Designing a minibinder for a phage minor capsid protein

The target is a bacteriophage minor capsid protein, or possibly one domain of it: MDDRPLRMVSKTETDQISRKLLVWLNQYEDKPANIAFEYLPSDQPGMALSTIQGAYKTKEYVRGAYQGQYQFKIIYRLQPSSNNDRLKADEILDAIGDWAVSRRPLPYLGDGKQATKITCNTRAAMFARYDDNTEDHQILMTMDYFSN

The starting binder is: HFYNYYEYVRTLTRALRIIGEDAQRNGNRIPEHFRRAIRRFMRRVRRFMRALRRYLRRLRRGGPPPEEVNEALEEFEEEFLEIPDEFEEIEDH

Predicted complex (target, then binder):
């Protein structure tokens, strides 16, 4: 067992960050579906924000202030009927990722928390295919933020 | 649109003050280039706040945003993109 104390942010605080990020991501207009939190429909196209790891502190300051990271992915579920559909799915996700990296202002996360940087860790790629010809494509991203 | 920038500027300004306070409390010297960066950032904050106030007056009277508001936003965004690296440099103390 690892004895080191974890610098994790609470689930409640992480969920608050997730809510603010979700609203901000949905400002992107050219998406095939609204982005849901941790949910993908089984029988139609959908998009989801999914956390890879809860928010955690990378540096602590006085009076409880800290710098943190929130690692997430954006998933696009679809039932492609051609290779063109698969390529377009990746183009759509890459466009969302590029928008998030360059979009200003970065999201305000509530309670004196401000995103300071968003980076795209991957390009879009398929990560799962199911027996019913449903495919999930994803990008992985990191949001750095400061909490006062 | 501009309300998001207001919270952004306010929150980052407070963050910079906390980082400086932490450095001084721990006896760390704040490098001169970081102090210069903070001063540049604060000048952009003041310019942005002036442009925002002028824009809000125009909204009450009805009218398009003035070009100077867009210019101030672009200058602020350029300055902001450099600030996260300055945070990291102070943390190494």
């Amino acid at each position: 067992m690892d004895d080191r104390p974890l610098r994790m942010v609470s689930k409640t605080e992480t969920d608050q960050i997730s809510r603010k990020l979700l609203v901000w991501l949905n400002q992107y207009e050219d998406k095939p579906a609204n982005i849901a939190f941790e949910y993908l429909p089984s029988d139609q196209p959908g998009m989801a924000l999914s956390t890879i790891q809860g928010a955690y502190k990378t540096k602590e300051y006085v009076r409880g202030a800290y710098q943190g990271q929130y690692q997430f992915k954006i998933i696009y579920r679809l039932q492609p009927s051609s290779n063109n559909d698969r390529l377009k799915a990746d183009e759509i996700l890459d466009a969302i990722g590029d928008w998030a990296v360059s979009r200003r202002p970065l999201p305000y996360l509530g309670d004196g928390k401000q995103a300071t940087k968003i980076t795209c860790n991957t390009r879009a790629a398929m990560f799962a295919r199911y027996d019913d010809n449903t495919e999930d494509h994803q990008i992985l991203m990191t949001m750095d933020y400061f909490s006062n | 649109h501009f309300y998001n920038y207001y919270e952004y500027v306010r929150t980052l300004t407070r963050a910079l003050r906390i980082i400086g306070e932490d450095a001084q409390r721990n006896g760390n010297r704040i490098p001169e280039h970081f102090r210069r960066a903070i001063r540049r950032f604060m000048r952009r904050v003041r310019r942005f706040m002036r442009a925002l106030r002028r824009y809000l007056r125009r909204l009450r009277r009805g009218g398009p945003p003035p070009e100077e508001v867009n210019e101030a936003l672009e200058e602020f965004e350029e300055e902001f993109l450099e600030i996260p690296d300055e945070f990291e440099e102070i943390e190494d103390h």

All structures and binding changes described here come from computer predictions, with nothing measured at the bench.

1. Q: What happens when the binder has glutamine in place of Tyr8, methionine in place of Leu12 and arginine in place of Asn26? A: The modelled interface improves, and this mutant becomes the best design so far. The binder shifts, with position 8 leaving the target's Pro105 and Gln114 for Tyr108, which binder Asn4 and Glu7 also reach. Met12 stays against target Gln114, while Arg26 sits near the target's like-charged Lys59. The new grip on Tyr108 may explain the gain, but no single substitution can claim it.

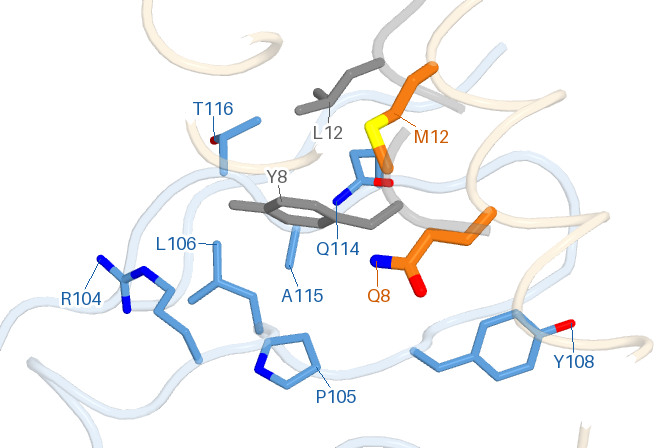
Gln8 and Met12 near target Pro105, Tyr108 and Gln114, with old side chains gray, new ones orange and target residues blue. In every panel, a dashed line is a polar contact in that particular model; the text counts only contacts that most of the models share.

2. Q: What about valine in place of Thr11, tyrosine in place of Ile18 and aspartate in place of Glu91? A: Predicted affinity is far lower, and the binder can no longer be placed reliably. Thr11 had rested on the target's Gly112–Gln114 stretch, Ile18 on Tyr61, Ala65 and Asn148, and Glu91 had paired with Lys59. Tyrosine may crowd its site, though any of the three could be responsible.

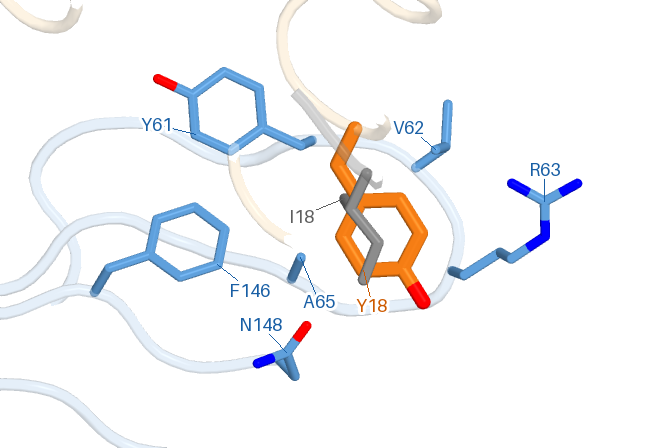
Tyrosine in place of Ile18, with target Tyr61, Ala65 and Asn148.

3. Q: How does the binder fare with glutamine in place of Arg14 and isoleucine in place of Phe80? A: The modelled interface is about as good as before, so neither is kept. Gln14 removes a positive charge near the target's Arg63, but Ile80 loses the ring's contacts with Gln114 and Thr116. The binder resettles, and its Phe87 reaches Thr116, perhaps compensating.

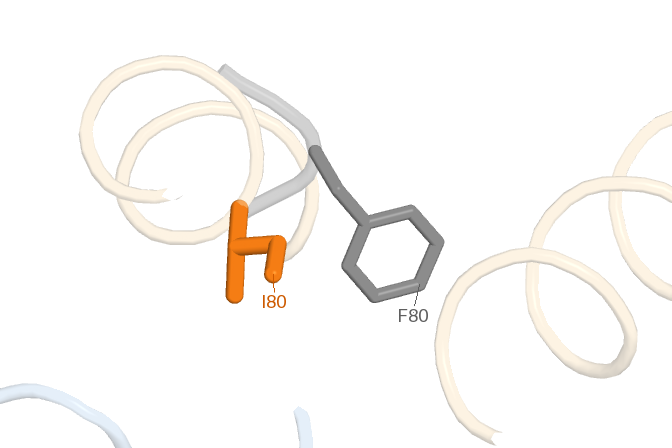
Isoleucine in place of Phe80, with the old binder overlaid on the new pose.

4. Q: Suppose we put glutamate in place of Gln8 and glutamine in place of Asp22? A: The modelled interface deteriorates sharply, leaving no trustworthy pose. Gln8 had lain against the target's Tyr108 and Asp22 against its Tyr61. One site gains a negative charge and the other loses one, and their effects cannot be separated.

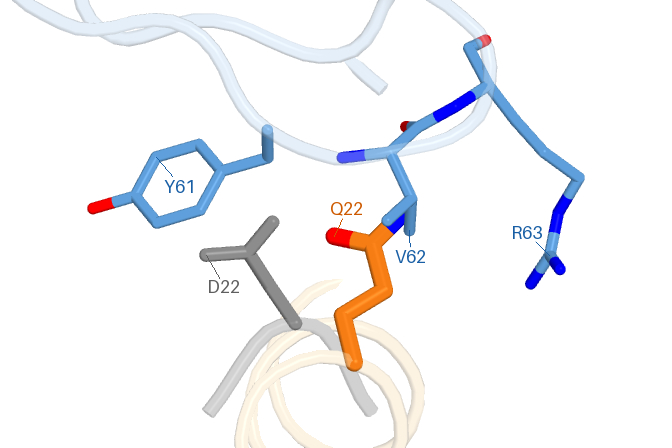
Glutamine in place of Asp22, overlaid on the earlier pose beside target Tyr61, Val62 and Arg63.

5. Q: What does glutamine in place of Pro84 do on its own? A: Predicted affinity is much higher, and the substitution is carried forward. Proline made no consistent contact, whereas glutamine reaches the target's Leu106. Proline also lacks the backbone NH that helical hydrogen bonding needs, so replacing it probably steadies the binder's third helix.

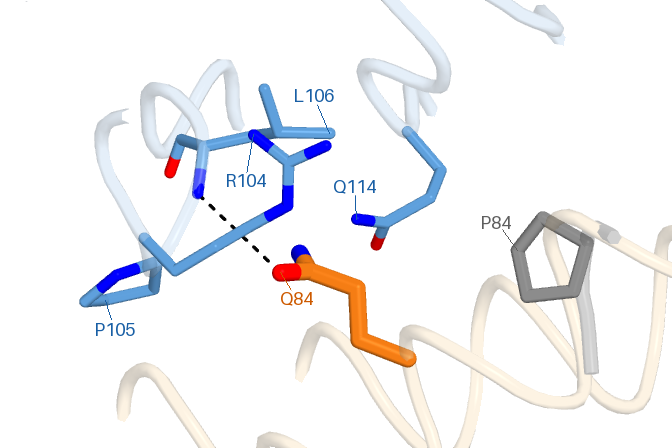
Glutamine in place of Pro84 near target Pro105 and Leu106, with the old binder overlaid on the new pose.

6. Q: And glycine in place of Ala15? A: Predicted affinity falls steeply, with no dependable pose. Ala15 had touched the target's Phe146, and its backbone had hydrogen-bonded to Asn148. Glycine removes a methyl group and tends to loosen helices, and this version of the binder may depend on that packing or stiffness.

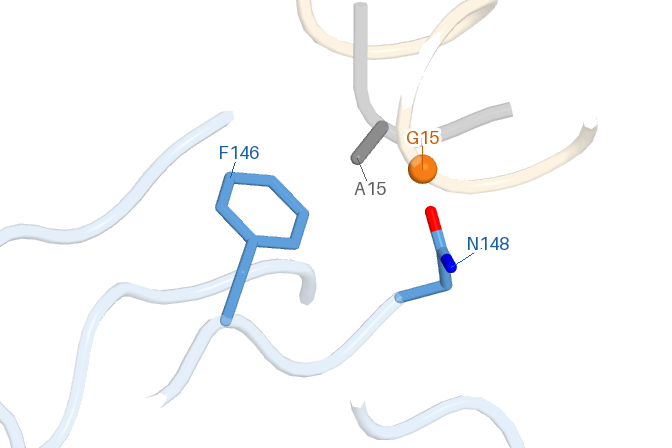
Glycine in place of Ala15, overlaid on the earlier pose beside target Phe146 and Asn148.

7. Q: What comes of glutamine in place of both Glu7 and Arg14, with methionine in place of Glu91? A: The modelled interface improves, making this the best design so far. Gln7 gives up a hydrogen bond to the target's Tyr108, and position 14 stays against Asn148. Position 91 trades a hydrogen bond to target Gln67 for packing against Gln67 and Phe146. Flexible, nonpolar methionine plausibly suits that aromatic ring, though it is not tested alone.

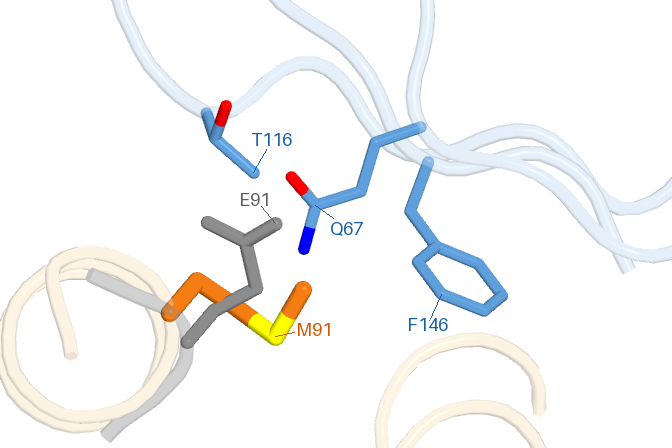
Methionine in place of Glu91, with target Gln67, Thr116 and Phe146.

8. Q: How about leucine in place of Gln14, and asparagine in place of both Leu81 and Asp85? A: Predicted affinity barely moves, and the mutant is set aside. Leu14 still meets the target's Asn148, and Asn81 its Arg104 and Pro105. Asn85 gains a hydrogen bond to Arg104, but the backbone at binder Thr11 and Ala15 lets go of Asn148. Gains and losses may cancel.

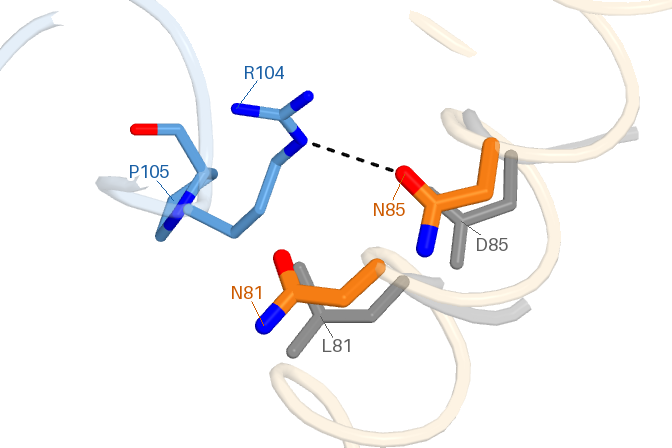
Asparagine in place of Leu81 and Asp85, beside target Arg104 and Pro105.

9. Q: What follows from glutamate in place of Gln7 and tryptophan in place of Met91? A: The modelled interface deteriorates, so both are dropped. Glu7 recovers its hydrogen bond to the target's Tyr108, and Trp91 adds Thr116 to its contacts. However, binder Gln8 loses target Gln114, and binder Thr11 loses Gly112. The bulky ring might be nudging the first helix away.

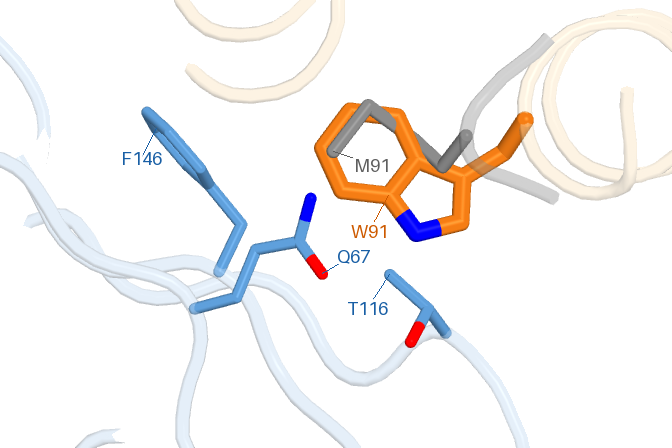
Tryptophan in place of Met91, with target Gln67, Thr116 and Phe146.

10. Q: What is the effect of phenylalanine in place of Tyr3, tryptophan in place of Gln7 and tyrosine in place of Leu81? A: Predicted affinity is lower, and none is retained. Phe3 loses a faint contact with the target's Tyr108, which Trp7 only grazes, as glutamine did. Tyr81 keeps its packing and adds a hydrogen bond to the backbone of target Arg104, and new salt bridges form elsewhere. These contacts do not explain the decline.

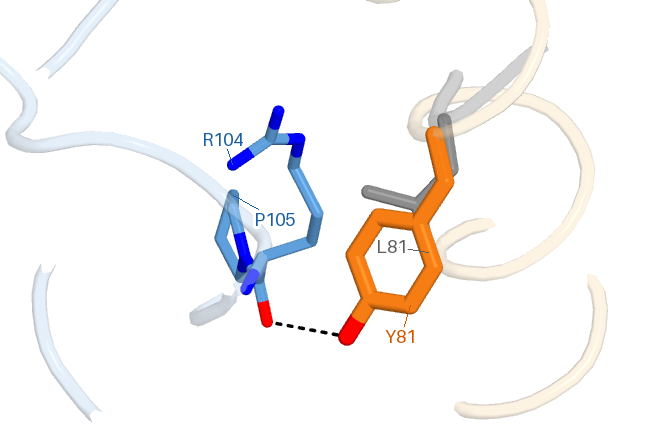
Tyrosine in place of Leu81, beside target Arg104 and Pro105.

11. Q: What if the binder carries alanine in place of Val9 and valine in place of Leu81? A: The modelled interface improves, and both join the best design so far. Position 9 has no lasting target contact either way, and the smaller Val81 still rests on the target's Arg104 and Pro105. Elsewhere, binder Arg10 forms a salt bridge with target Asp111, and binder Thr11 hydrogen-bonds to the Gly112 backbone instead of Asn148. Either substitution could be helping the first helix settle against this loop.

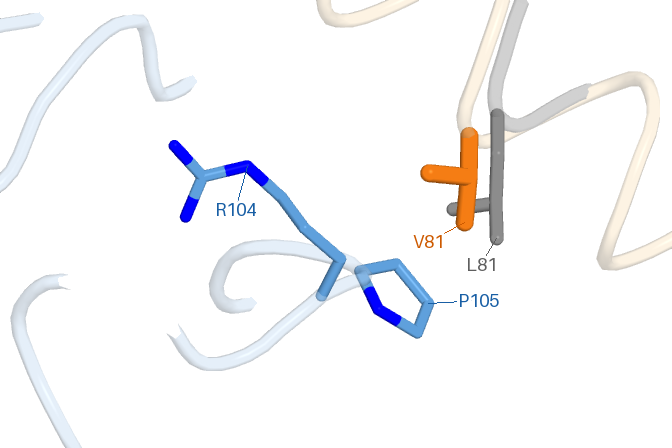
Valine in place of Leu81, beside target Arg104 and Pro105.

12. Q: Where do glutamate in place of Thr11, tyrosine in place of Asp22 and asparagine in place of Phe87 lead? A: Predicted affinity is far lower. Positions 11 and 22 lose their hydrogen bonds to the target backbone at Gly112 and Val62, respectively. Asn87 hydrogen-bonds to target Gln114 but gives up the ring's packing on Gln114 and Thr116. Short polar side chains probably suit the two backbone sites better, although the blame cannot be divided.

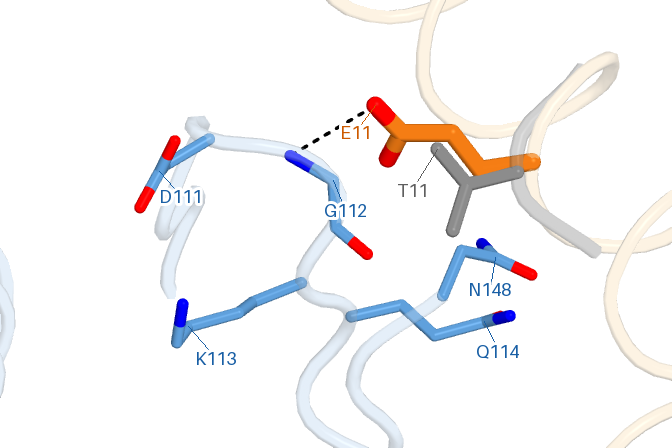
Glutamate in place of Thr11, with target Asp111, Gly112, Lys113 and Gln114.

13. Q: What results from glutamate in place of Asn4, glycine in place of Ala15 and alanine in place of Arg25? A: The modelled interface holds roughly level, and the mutant is not adopted. Glu4 stays on the target's Tyr108, Gly15 only brushes Phe146, and Ala25 removes a positive charge near target Arg63. Binder Ile19 now reaches Phe146, perhaps covering for the missing methyl group.

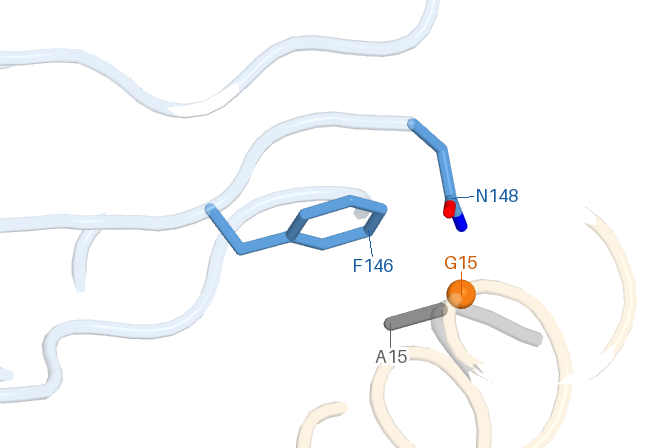
Glycine in place of Ala15, with target Phe146 and Asn148.

14. Q: And with just glutamate in place of Asn4 and glycine in place of Ala15? A: Again, predicted affinity is essentially unchanged, so neither is kept. The contacts rearrange as before, and removing the binder's Arg25 evidently contributed little. Glycine, so costly in mutant 6, is tolerated here, possibly because the interface now has more support elsewhere.

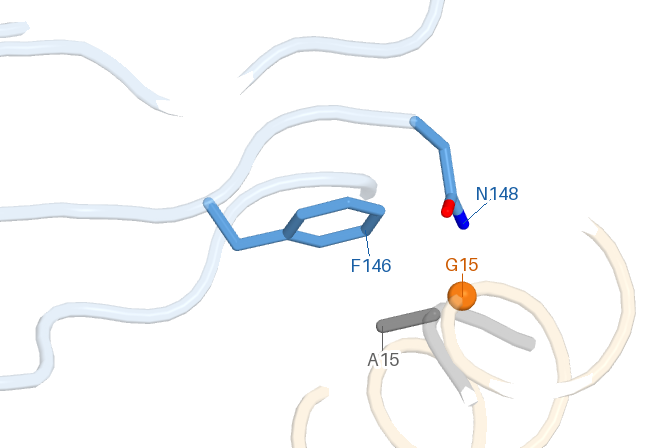
Glycine in place of Ala15 in this mutant, beside target Phe146 and Asn148.

15. Q: What does glutamate in place of Asn4 do alone? A: It makes little difference to the modelled interface and is left out. Either side chain packs against the target's Tyr108. The salt bridge between binder Arg10 and target Asp111 disappears, suggesting that it is dispensable. This result also argues against Glu4 having masked a glycine penalty in mutant 14.

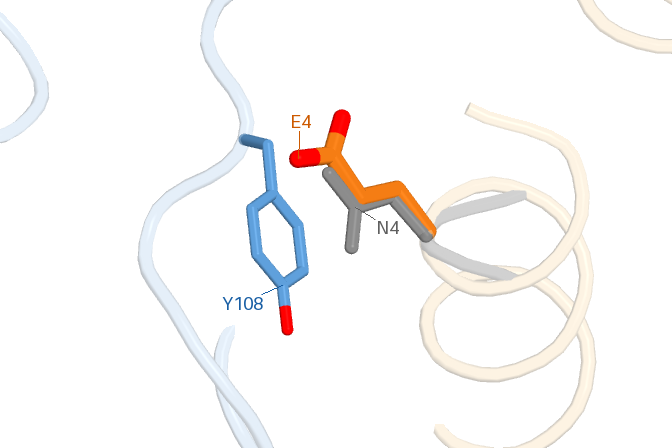
Glutamate in place of Asn4, beside target Tyr108.

The best design overall is mutant 11, with a confidently modelled interface and much higher predicted affinity than the starting binder: HFYNYYQQARTMTQALRIIGEDAQRRGNRIPEHFRRAIRRFMRRVRRFMRALRRYLRRLRRGGPPPEEVNEALEEFEEEFVEIQDEFEEIMDH

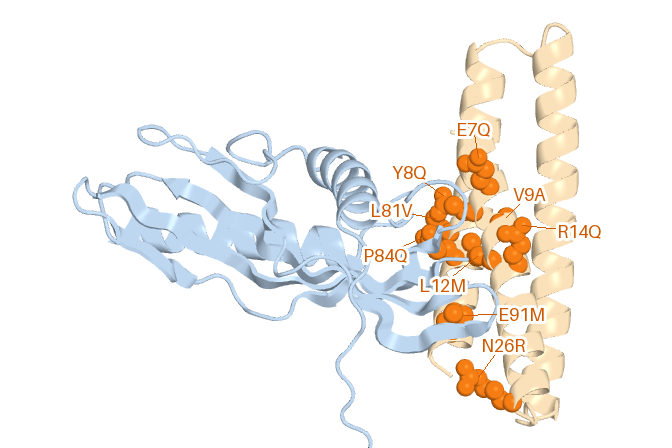
The final complex, with the target pale blue, the binder pale orange and side chains that differ from the start as orange spheres.

So what does this target want? The predictions favor a binder that engages it with two helices. On the first, polar Gln7, Gln8 and Thr11 hydrogen-bond to the target's Tyr108, Gln114 and Gly112 backbone, respectively, with Met12 packed against Gln114. Further along, nonpolar Ala15, Ile18 and Ile19 cover the target's Phe146, Tyr61 and Ala65, while short, acidic Asp22 bonds to the backbone of target Val62.

On the binder's third helix, the clearest single gain comes from glutamine at 84, against target Pro105 and Leu106. Valine is enough at 81, while Phe87 covers target Gln114 and Thr116, and flexible Met91 meets Gln67 and Phe146.

The predictions disfavor proline at binder position 84 and, depending on the background, glycine at 15. Replacing Thr11 or Asp22, or putting large rings at 7, 18, 81 or 91, also looks risky, though these changes were only tried in combinations. Extra hydrogen bonds and salt bridges do not by themselves ensure higher predicted affinity.